Designing a minibinder for bacterial acyl carrier protein

How does a small protein grip a surface where oily side chains lie among acidic ones? Covering nonpolar groups is usually favorable, but covering a carboxylate strips away water that is costly to lose. This site on bacterial acyl carrier protein poses that problem to a helical minibinder of 92 residues.

Target sequence: MILKKVAEVIVDTAGCKLEDVTPEAELAALGVDSLKAITVLFELEEAFDIEIPNEVIPSIVTVGDIVNKIKEIQG

Starting binder: SPELSPELRRAIRSFARAFSEKNPSASEDDVAFVLDHLAERYLRRYRGESRRAREEAREELAELIREIFGPYDGYDAEEFEEILDLIFEQAQ

In silico complex, binder last:
């Protein structure tokens, strides 16, 4: 499951509670600053063997944004 | 994935250490990981491309770096110039 893997990476990177990592949660509210957000995205690129276009990165605000972009890229 | 030159790897690690010392919330390993990844992505996409294409991509990379690192106190675009130059030259 994409959401489950995304949540694991976010918890490992930011140290937030797994229960708080919902699709609606904003990354900033979970303690994920700009550097940690990029770290999370690049870890997920390696985990899913995908490449997230640079121009998409600034538009990612919530956990759900990440999940939806991965689904879109994997097709 | 493309191998980063030894000079580029050294520049990234040196920058990451100095940046993390100035910004304790920015882990040295995270900074190095992000810069390594950006460099590898640039090289994968642009190695051997025209100078014009590589220059345009360099500008886009600089903008992304500003978005990632700009929120930190003491951000200075000039400090990234060596890294950007090394990435650009390796893609030649």
């Amino acid at each position: 499951m994409i959401l489950k893997k995304v949540a694991e990476v976010i918890v490992d990177t930011a140290g937030c509670k797994l229960e708080d990592v919902t699709p609606e949660a904003e990354l900033a509210a979970l303690g994920v600053d700009s550097l940690k957000a990029i770290t999370v995205l690049f870890e997920l690129e390696e985990a899913f063997d995908i490449e997230i276009p640079n121009e998409v990165i600034p538009s990612i605000v919530t956990v759900g944004d990440i999940v939806n972009k991965i689904k879109e890229i994997q097709g | 994935s493309p191998e980063l030159s030894p000079e580029l790897r050294r520049a990234i690690r040196s920058f990451a250490r100095a940046f993390s010392e100035k910004n304790p919330s920015a882990s040295e390993d995270d900074v190095a990981f992000v810069l390594d990844h950006l460099a590898e992505r640039y090289l994968r996409r642009y190695r051997g491309e025209s100078r014009r294409a590589r220059e345009e991509a360099r500008e886009e990379l600089a903008e992304l770096i500003r978005e990632i690192f700009g929120p930190y106190d003491g951000y200075d675009a000039e400090e990234f110039e060596e890294i950007l130059d090394l990435i650009f030259e390796q893609a030649q």

All structures and binding effects described here are computed predictions, not measurements. Each mutant is compared with the parent sequence, meaning the best design so far. Substitutions are always in the binder, and the target's residues are marked as such.

1. Does Leu64 to Val strengthen, weaken or preserve binding? Result: It roughly preserves it, by this prediction, and the parent sequence stays. On the binder's third helix, leucine and the shorter valine both rest against target Asn54, which suggests that leucine's extra carbon adds little.

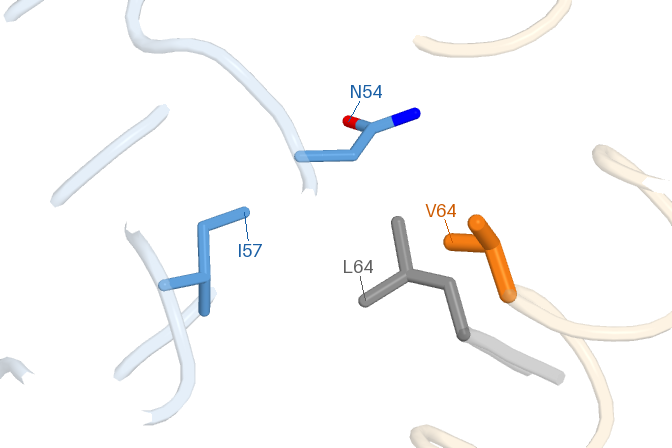
Leu64 to Val, with the old side chain gray, the new one orange, and target Asn54 and Ile57 blue. These views use one predicted model apiece and draw its polar contacts as dashes; the text goes by what most predictions agree on, which may be fewer bonds.

2. After Val34 to Phe, His37 to Arg, Arg41 to Tyr and Ile68 to Met, does the binder attach better? Result: No, it is predicted to attach far less well, and the mutant is dropped. In the parent sequence, Val34 and Ile68 cover target Leu35 and Ile38, while His37 and Arg41 engage target Glu45. The mutant cannot be placed reliably on the target, so its contacts are unknown. Crowding and a lost salt bridge are plausible causes.

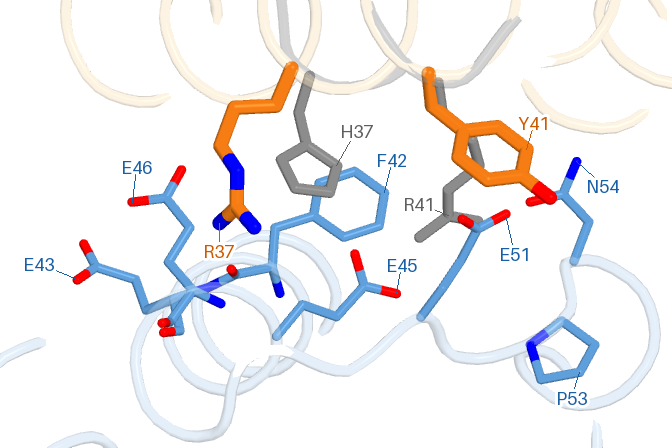
Arg41 to Tyr and His37 to Arg, overlaid on the parent's pose near target Phe42, Glu45 and Glu51.

3. True or false: would Asp30 to Phe, Arg41 to Lys, Ala77 to Glu and Glu79 to Ala boost affinity? Result: False; predicted affinity stays about level, and none is kept. On the second helix, Phe30 adds contacts with target Thr13 and Lys36. Lys41 retains the salt bridge to target Glu45 but lacks arginine's hydrogen bonds to target Ile52 and Asn54. Positions 77 and 79 make no lasting contact. Gains and losses may cancel.

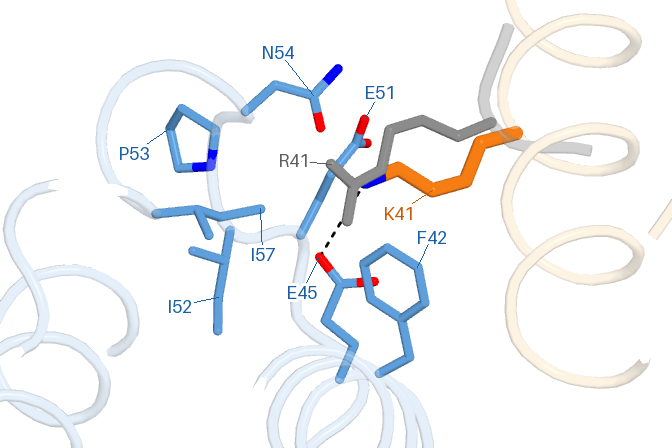
Arg41 to Lys beside target Glu45, Glu51, Ile52 and Asn54.

4. Could Phe33 to Leu, Glu67 to Met, Ile68 to Leu and Phe69 to Leu boost binding? Result: No, they are expected to reduce it, and the parent sequence stands. Phe33 spans target Thr39, Phe42, Glu43 and Glu46, whereas leucine reaches only Thr39. Position 67 leaves target Pro58, positions 68 and 69 leave target Leu35, and the backbone hydrogen bond to target Ser34 disappears. Hydrophobic character without the matching shape seems insufficient.

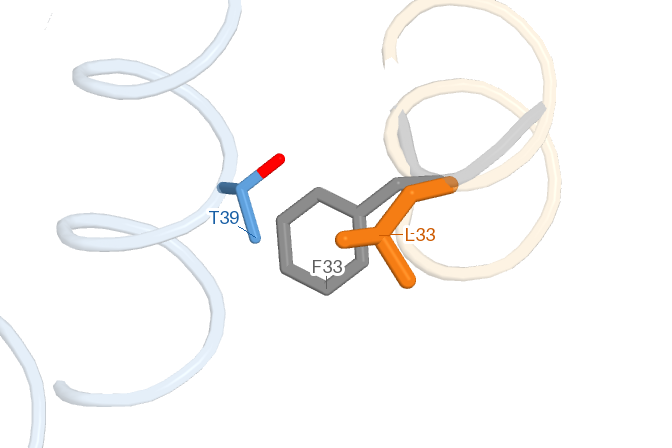
Phe33 to Leu near target Thr39, with the old binder overlaid on the new pose.

5. Is the Asp30 to Met mutant at least as good as the parent sequence? Result: Yes, it surpasses it by a large predicted margin and becomes the parent sequence. Methionine keeps the contacts with target Leu35 and Thr39 and extends to Lys36. Elsewhere, binder Val34 gains target Thr39, and binder Tyr42 forms a hydrogen bond to target Asn54 as Leu64 draws away from it. Aspartate is short and a poor helix former, so greater reach or a steadier helix may explain the gain.

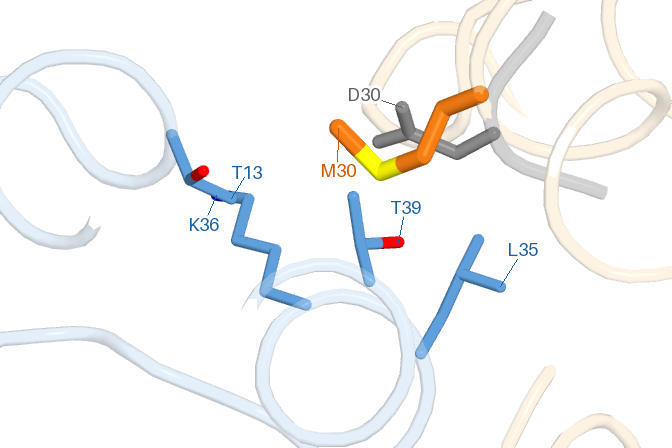
Asp30 to Met among target Thr13, Leu35, Lys36 and Thr39.

6. How do Arg41 to Lys, Tyr42 to Phe, Leu64 to Phe and Ala77 to Pro affect the binder? Result: The mutant is predicted to outperform the parent sequence, and all four are carried forward. Where Leu64 only grazes target Asn54, Phe64 lies against Ile38, Asn54 and Ile57. Lys41 gives up a salt bridge to target Glu51, but keeps the one to Glu45 and the hydrogen bonds to Asn54 and the Ile52 backbone, and adds contact with target Phe42. Binder position 42 loses its hydrogen bond, and Pro77 makes no lasting contact. The ring at 64 is a plausible contributor, though this mutant does not isolate it.

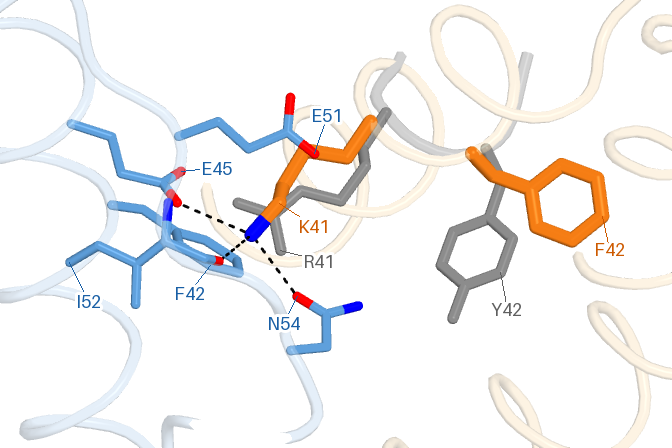
Arg41 to Lys and Tyr42 to Phe, with target Phe42, Glu45, Glu51 and Asn54.

7. Does Phe64 to Val strengthen, weaken or preserve binding? Result: It weakens it greatly, by this prediction, so Phe64 stays. Valine loses target Ile38 and Ile57 and scarcely reaches Asn54. Read alongside the first mutant, this suggests that leucine and valine are interchangeable because neither fills the hydrophobic space that the ring occupies.

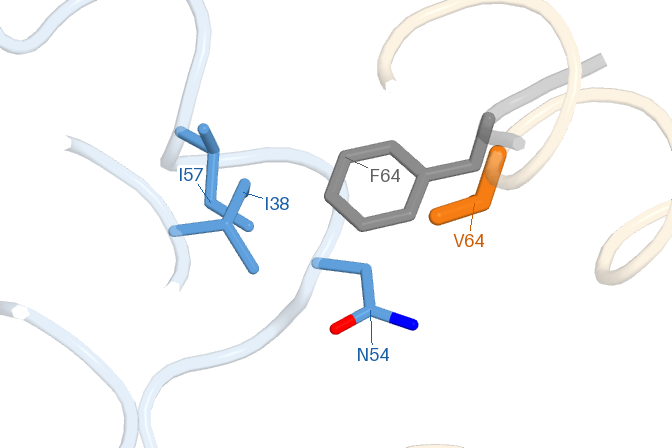
Phe64 to Val opposite target Ile38, Asn54 and Ile57.

8. After Arg9 to Asp, Glu59 to Arg, Glu67 to Tyr and Ile68 to Thr, does the binder attach better? Result: Yes, it is predicted to attach better, and this becomes the parent sequence. On the third helix, Glu67 only brushes the target, while Tyr67 settles against target Ile38 and Pro58. Thr68, branched like isoleucine, preserves the packing with target Leu35 and Ile38 and the backbone hydrogen bond to Ser34. Binder Val34 picks up target Phe42. Added packing may help, but positions 9 and 59, despite lacking stable contacts, could act through charge or folding.

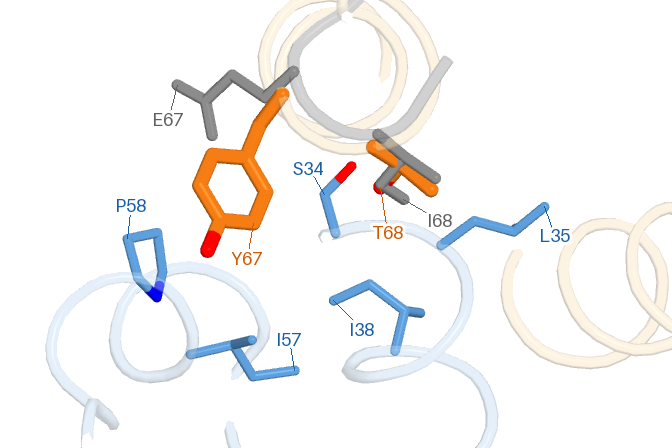
Ile68 to Thr and Glu67 to Tyr beside target Ser34, Leu35, Ile38 and Pro58.

9. True or false: would Arg44 to Glu boost affinity? Result: False; computed affinity stays about level, and Arg44 remains. This second-helix arginine hardly meets target Glu51. Glutamate puts a like charge near that residue, but binder Arg45 gains a salt bridge to target Glu55, perhaps offsetting the repulsion.

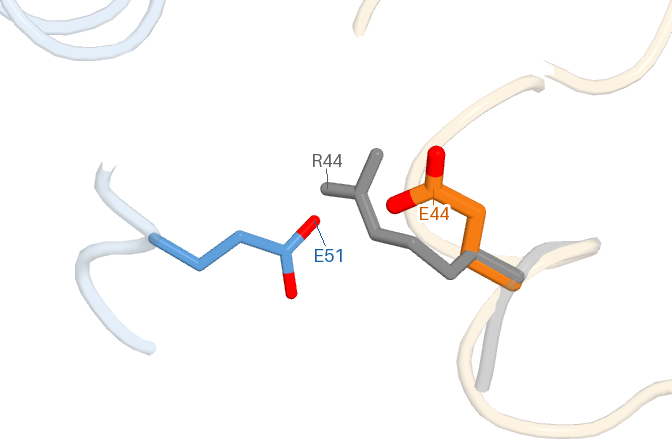
Arg44 to Glu near target Glu51.

10. Could His37 to Gln, Leu38 to Lys, Arg44 to Asp and Phe64 to Tyr boost binding? Result: No, predicted binding falls sharply, and the mutant is dropped. Gln37 still touches target Phe42 but loses histidine's hydrogen bonds to Glu45 and Glu46, and binder Phe33 slips off target Glu43 and Glu46. Lys38 sets a charged residue against target Phe42, Asp44 has no stable partner, and Tyr64 keeps phenylalanine's contacts. Lost hydrogen bonds and polar groups in oily surroundings may share the blame.

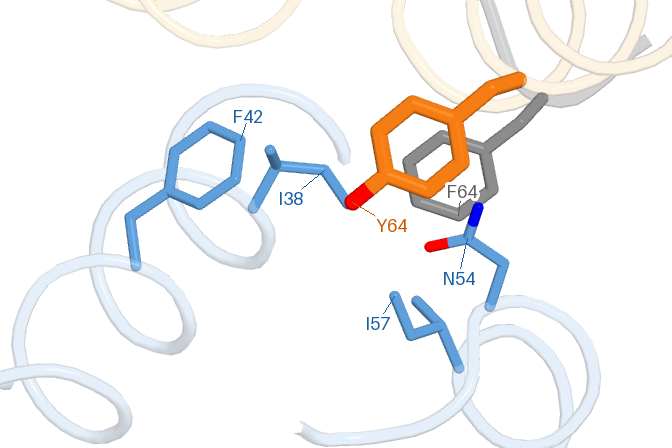
Phe64 to Tyr among target Ile38, Phe42, Asn54 and Ile57.

11. With Phe33 to Trp, Lys41 to Glu, Tyr67 to Phe and Pro71 to Gln, is the binder at least as good as the parent sequence? Result: No, it is predicted to fall far short, and none is kept. Glu41 forfeits the salt bridge to target Glu45 and brings negative charge close to Glu51. Trp33 and binder His37 both lose target Glu46. Phe67 retains tyrosine's packing, and loop position 71 has little contact either way. The charge reversal is the likeliest cause, though it is not tested alone.

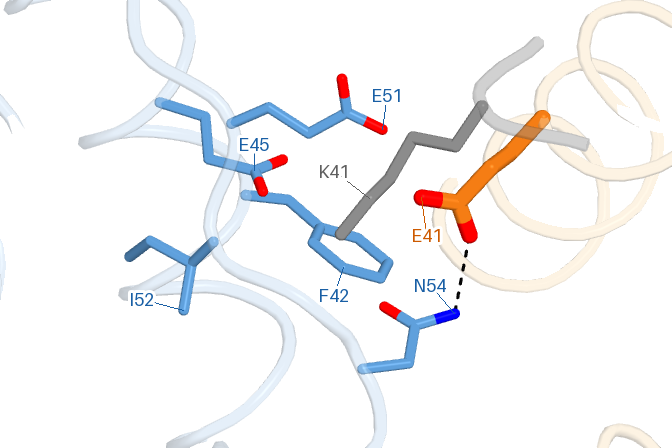
Lys41 to Glu beside target Glu45, Glu51 and Asn54.

12. How do Met30 to Val, Leu38 to Phe, Lys41 to Ser and Tyr72 to Glu affect the binder? Result: The mutant is predicted to underperform by a wide margin and is set aside. Ser41 replaces lysine's whole network with a hydrogen bond to target Glu51. In the loop, Glu72 loses tyrosine's hydrogen bond to target Asp33 and its packing against Leu35. Val30 no longer reaches target Lys36, while Phe38 still meets target Phe42. The losses at 41 and 72 may both matter.

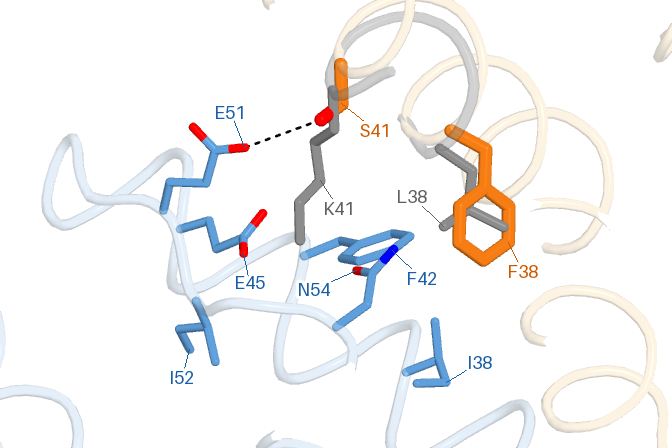
Lys41 to Ser and Leu38 to Phe, with target Ile38, Phe42, Glu45 and Glu51.

13. Does Met30 to Gln strengthen, weaken or preserve binding? Result: It roughly preserves it, by this prediction, and Met30 stays. Glutamine, similar in length but polar, holds target Leu35 and Thr39 while losing Lys36. Neither that contact nor methionine's sulfur appears essential.

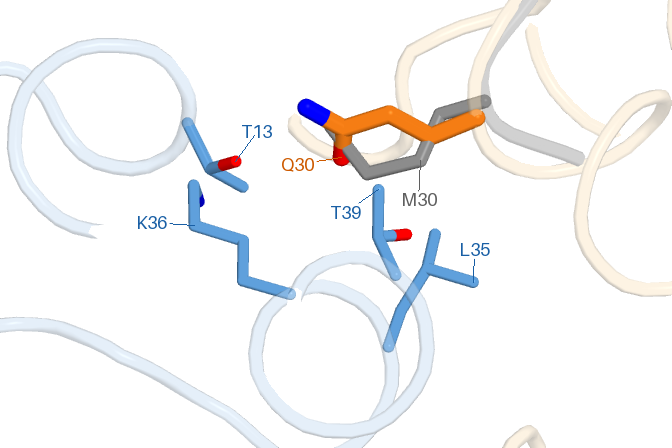
Met30 to Gln near target Leu35, Lys36 and Thr39.

14. After Phe33 to Arg, Val34 to Ser, Lys41 to Gln and Tyr67 to Val, does the binder attach better? Result: No, modelled attachment is much poorer, and the parent sequence stands. Arg33 trades broad packing for a salt bridge to target Glu43. Ser34 hydrogen-bonds to target Thr39 but releases Leu35 and Ile38. Gln41 keeps only the bond to target Asn54, and Val67 loses target Ile38 and Pro58. The new polar contacts apparently cannot repay these combined losses.

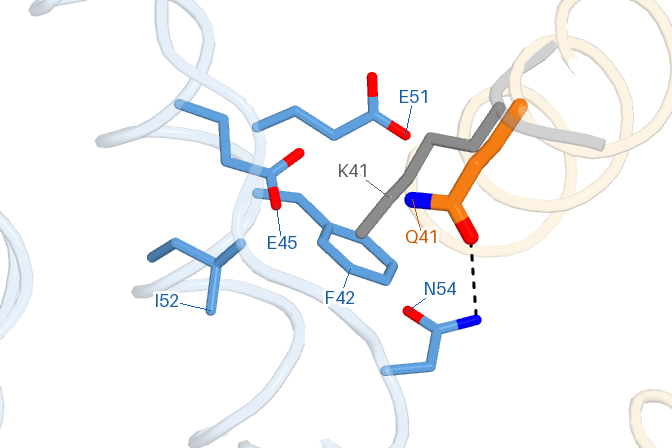
Lys41 to Gln beside target Glu45, Glu51, Ile52 and Asn54.

15. True or false: would Tyr67 to Gln boost affinity? Result: False; predicted affinity stays about level, and Tyr67 remains. Glutamine gives up the ring's packing against target Ile38 and Pro58 and only skims the surface. The contacts do not explain why this costs so little, and the result cautions against crediting tyrosine for the eighth mutant's gain.

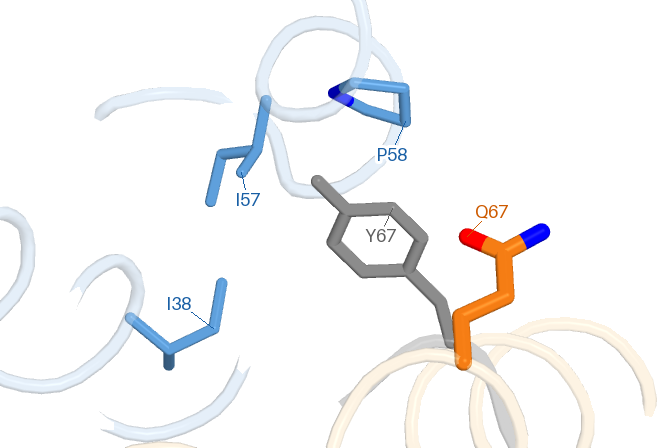
Tyr67 to Gln opposite target Ile38, Ile57 and Pro58.

16. Could Met30 to Glu boost binding? Result: No, binding is expected to stay about level, and Met30 is retained. Glutamate lies against target Leu35 and Thr39, hydrogen-bonds to the latter and forms a salt bridge with target Lys36. Since an acid is tolerated here, the original aspartate's drawback is probably its length or helix preference more than its charge.

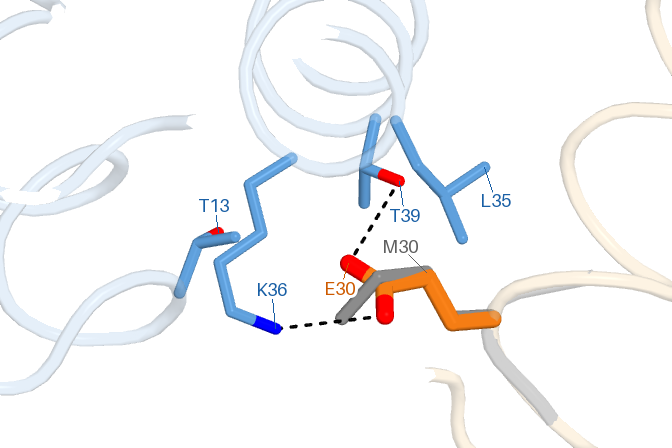
Met30 to Glu near target Leu35, Lys36 and Thr39.

17. Is the Met30 to Tyr mutant at least as good as the parent sequence? Result: Yes, it is predicted to roughly match it, though it does not replace it. Tyrosine keeps target Leu35, Lys36 and Thr39 and adds Thr13, as phenylalanine does in the third mutant. There seems to be room for a ring, but no clear reward for the extra contact.

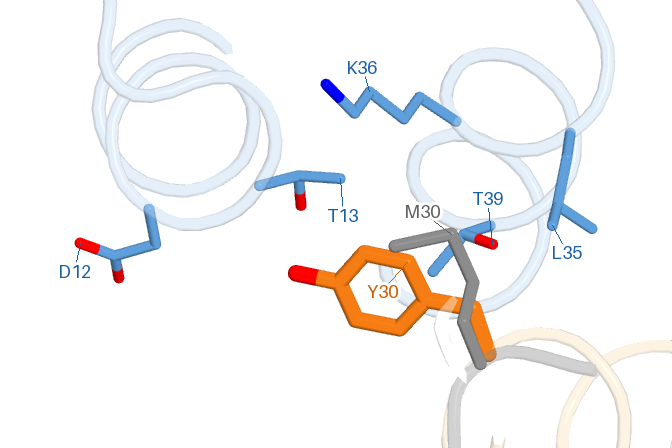
Met30 to Tyr among target Asp12, Thr13, Leu35, Lys36 and Thr39.

The best design overall is the eighth mutant, which has a confidently modelled interface and is predicted to bind far better than the starting binder. It carries Arg9 to Asp, Asp30 to Met, Arg41 to Lys, Tyr42 to Phe, Glu59 to Arg, Leu64 to Phe, Glu67 to Tyr, Ile68 to Thr and Ala77 to Pro.

Final binder: SPELSPELDRAIRSFARAFSEKNPSASEDMVAFVLDHLAEKFLRRYRGESRRAREEARRELAEFIRYTFGPYDGYDPEEFEEILDLIFEQAQ

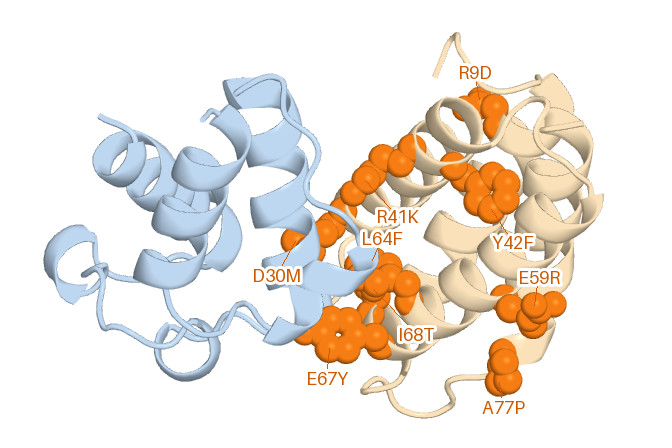
The final complex, with the target pale blue, the binder pale orange and side chains that differ from the start as orange spheres.

The predictions favor a binder that covers target Leu35, Ile38, Phe42 and Ile57 with well-fitted nonpolar groups and meets the neighboring acids with positive charge or hydrogen bond donors. The firmest evidence comes from single substitutions. Position 64 favors phenylalanine, which reaches target Ile38 and Ile57. Position 30 favors methionine over aspartate, with glutamine, glutamate and tyrosine serving about as well as methionine.

Grouped substitutions and the modelled contacts support the rest more tentatively. They favor Phe33, Val34, Leu38 and Phe69 for packing, and threonine or isoleucine at 68. For polar contacts, they favor His37 toward target Glu45 and Glu46, lysine or arginine at 41 toward target Glu45, and Tyr72 toward target Asp33. Positions 44 and 67 each tolerate a very different residue. The predictions argue against shrinking position 64 or returning to aspartate at 30 and, less certainly, against removing or reversing the charge at 41 or trading central hydrophobic packing for scattered polar contacts.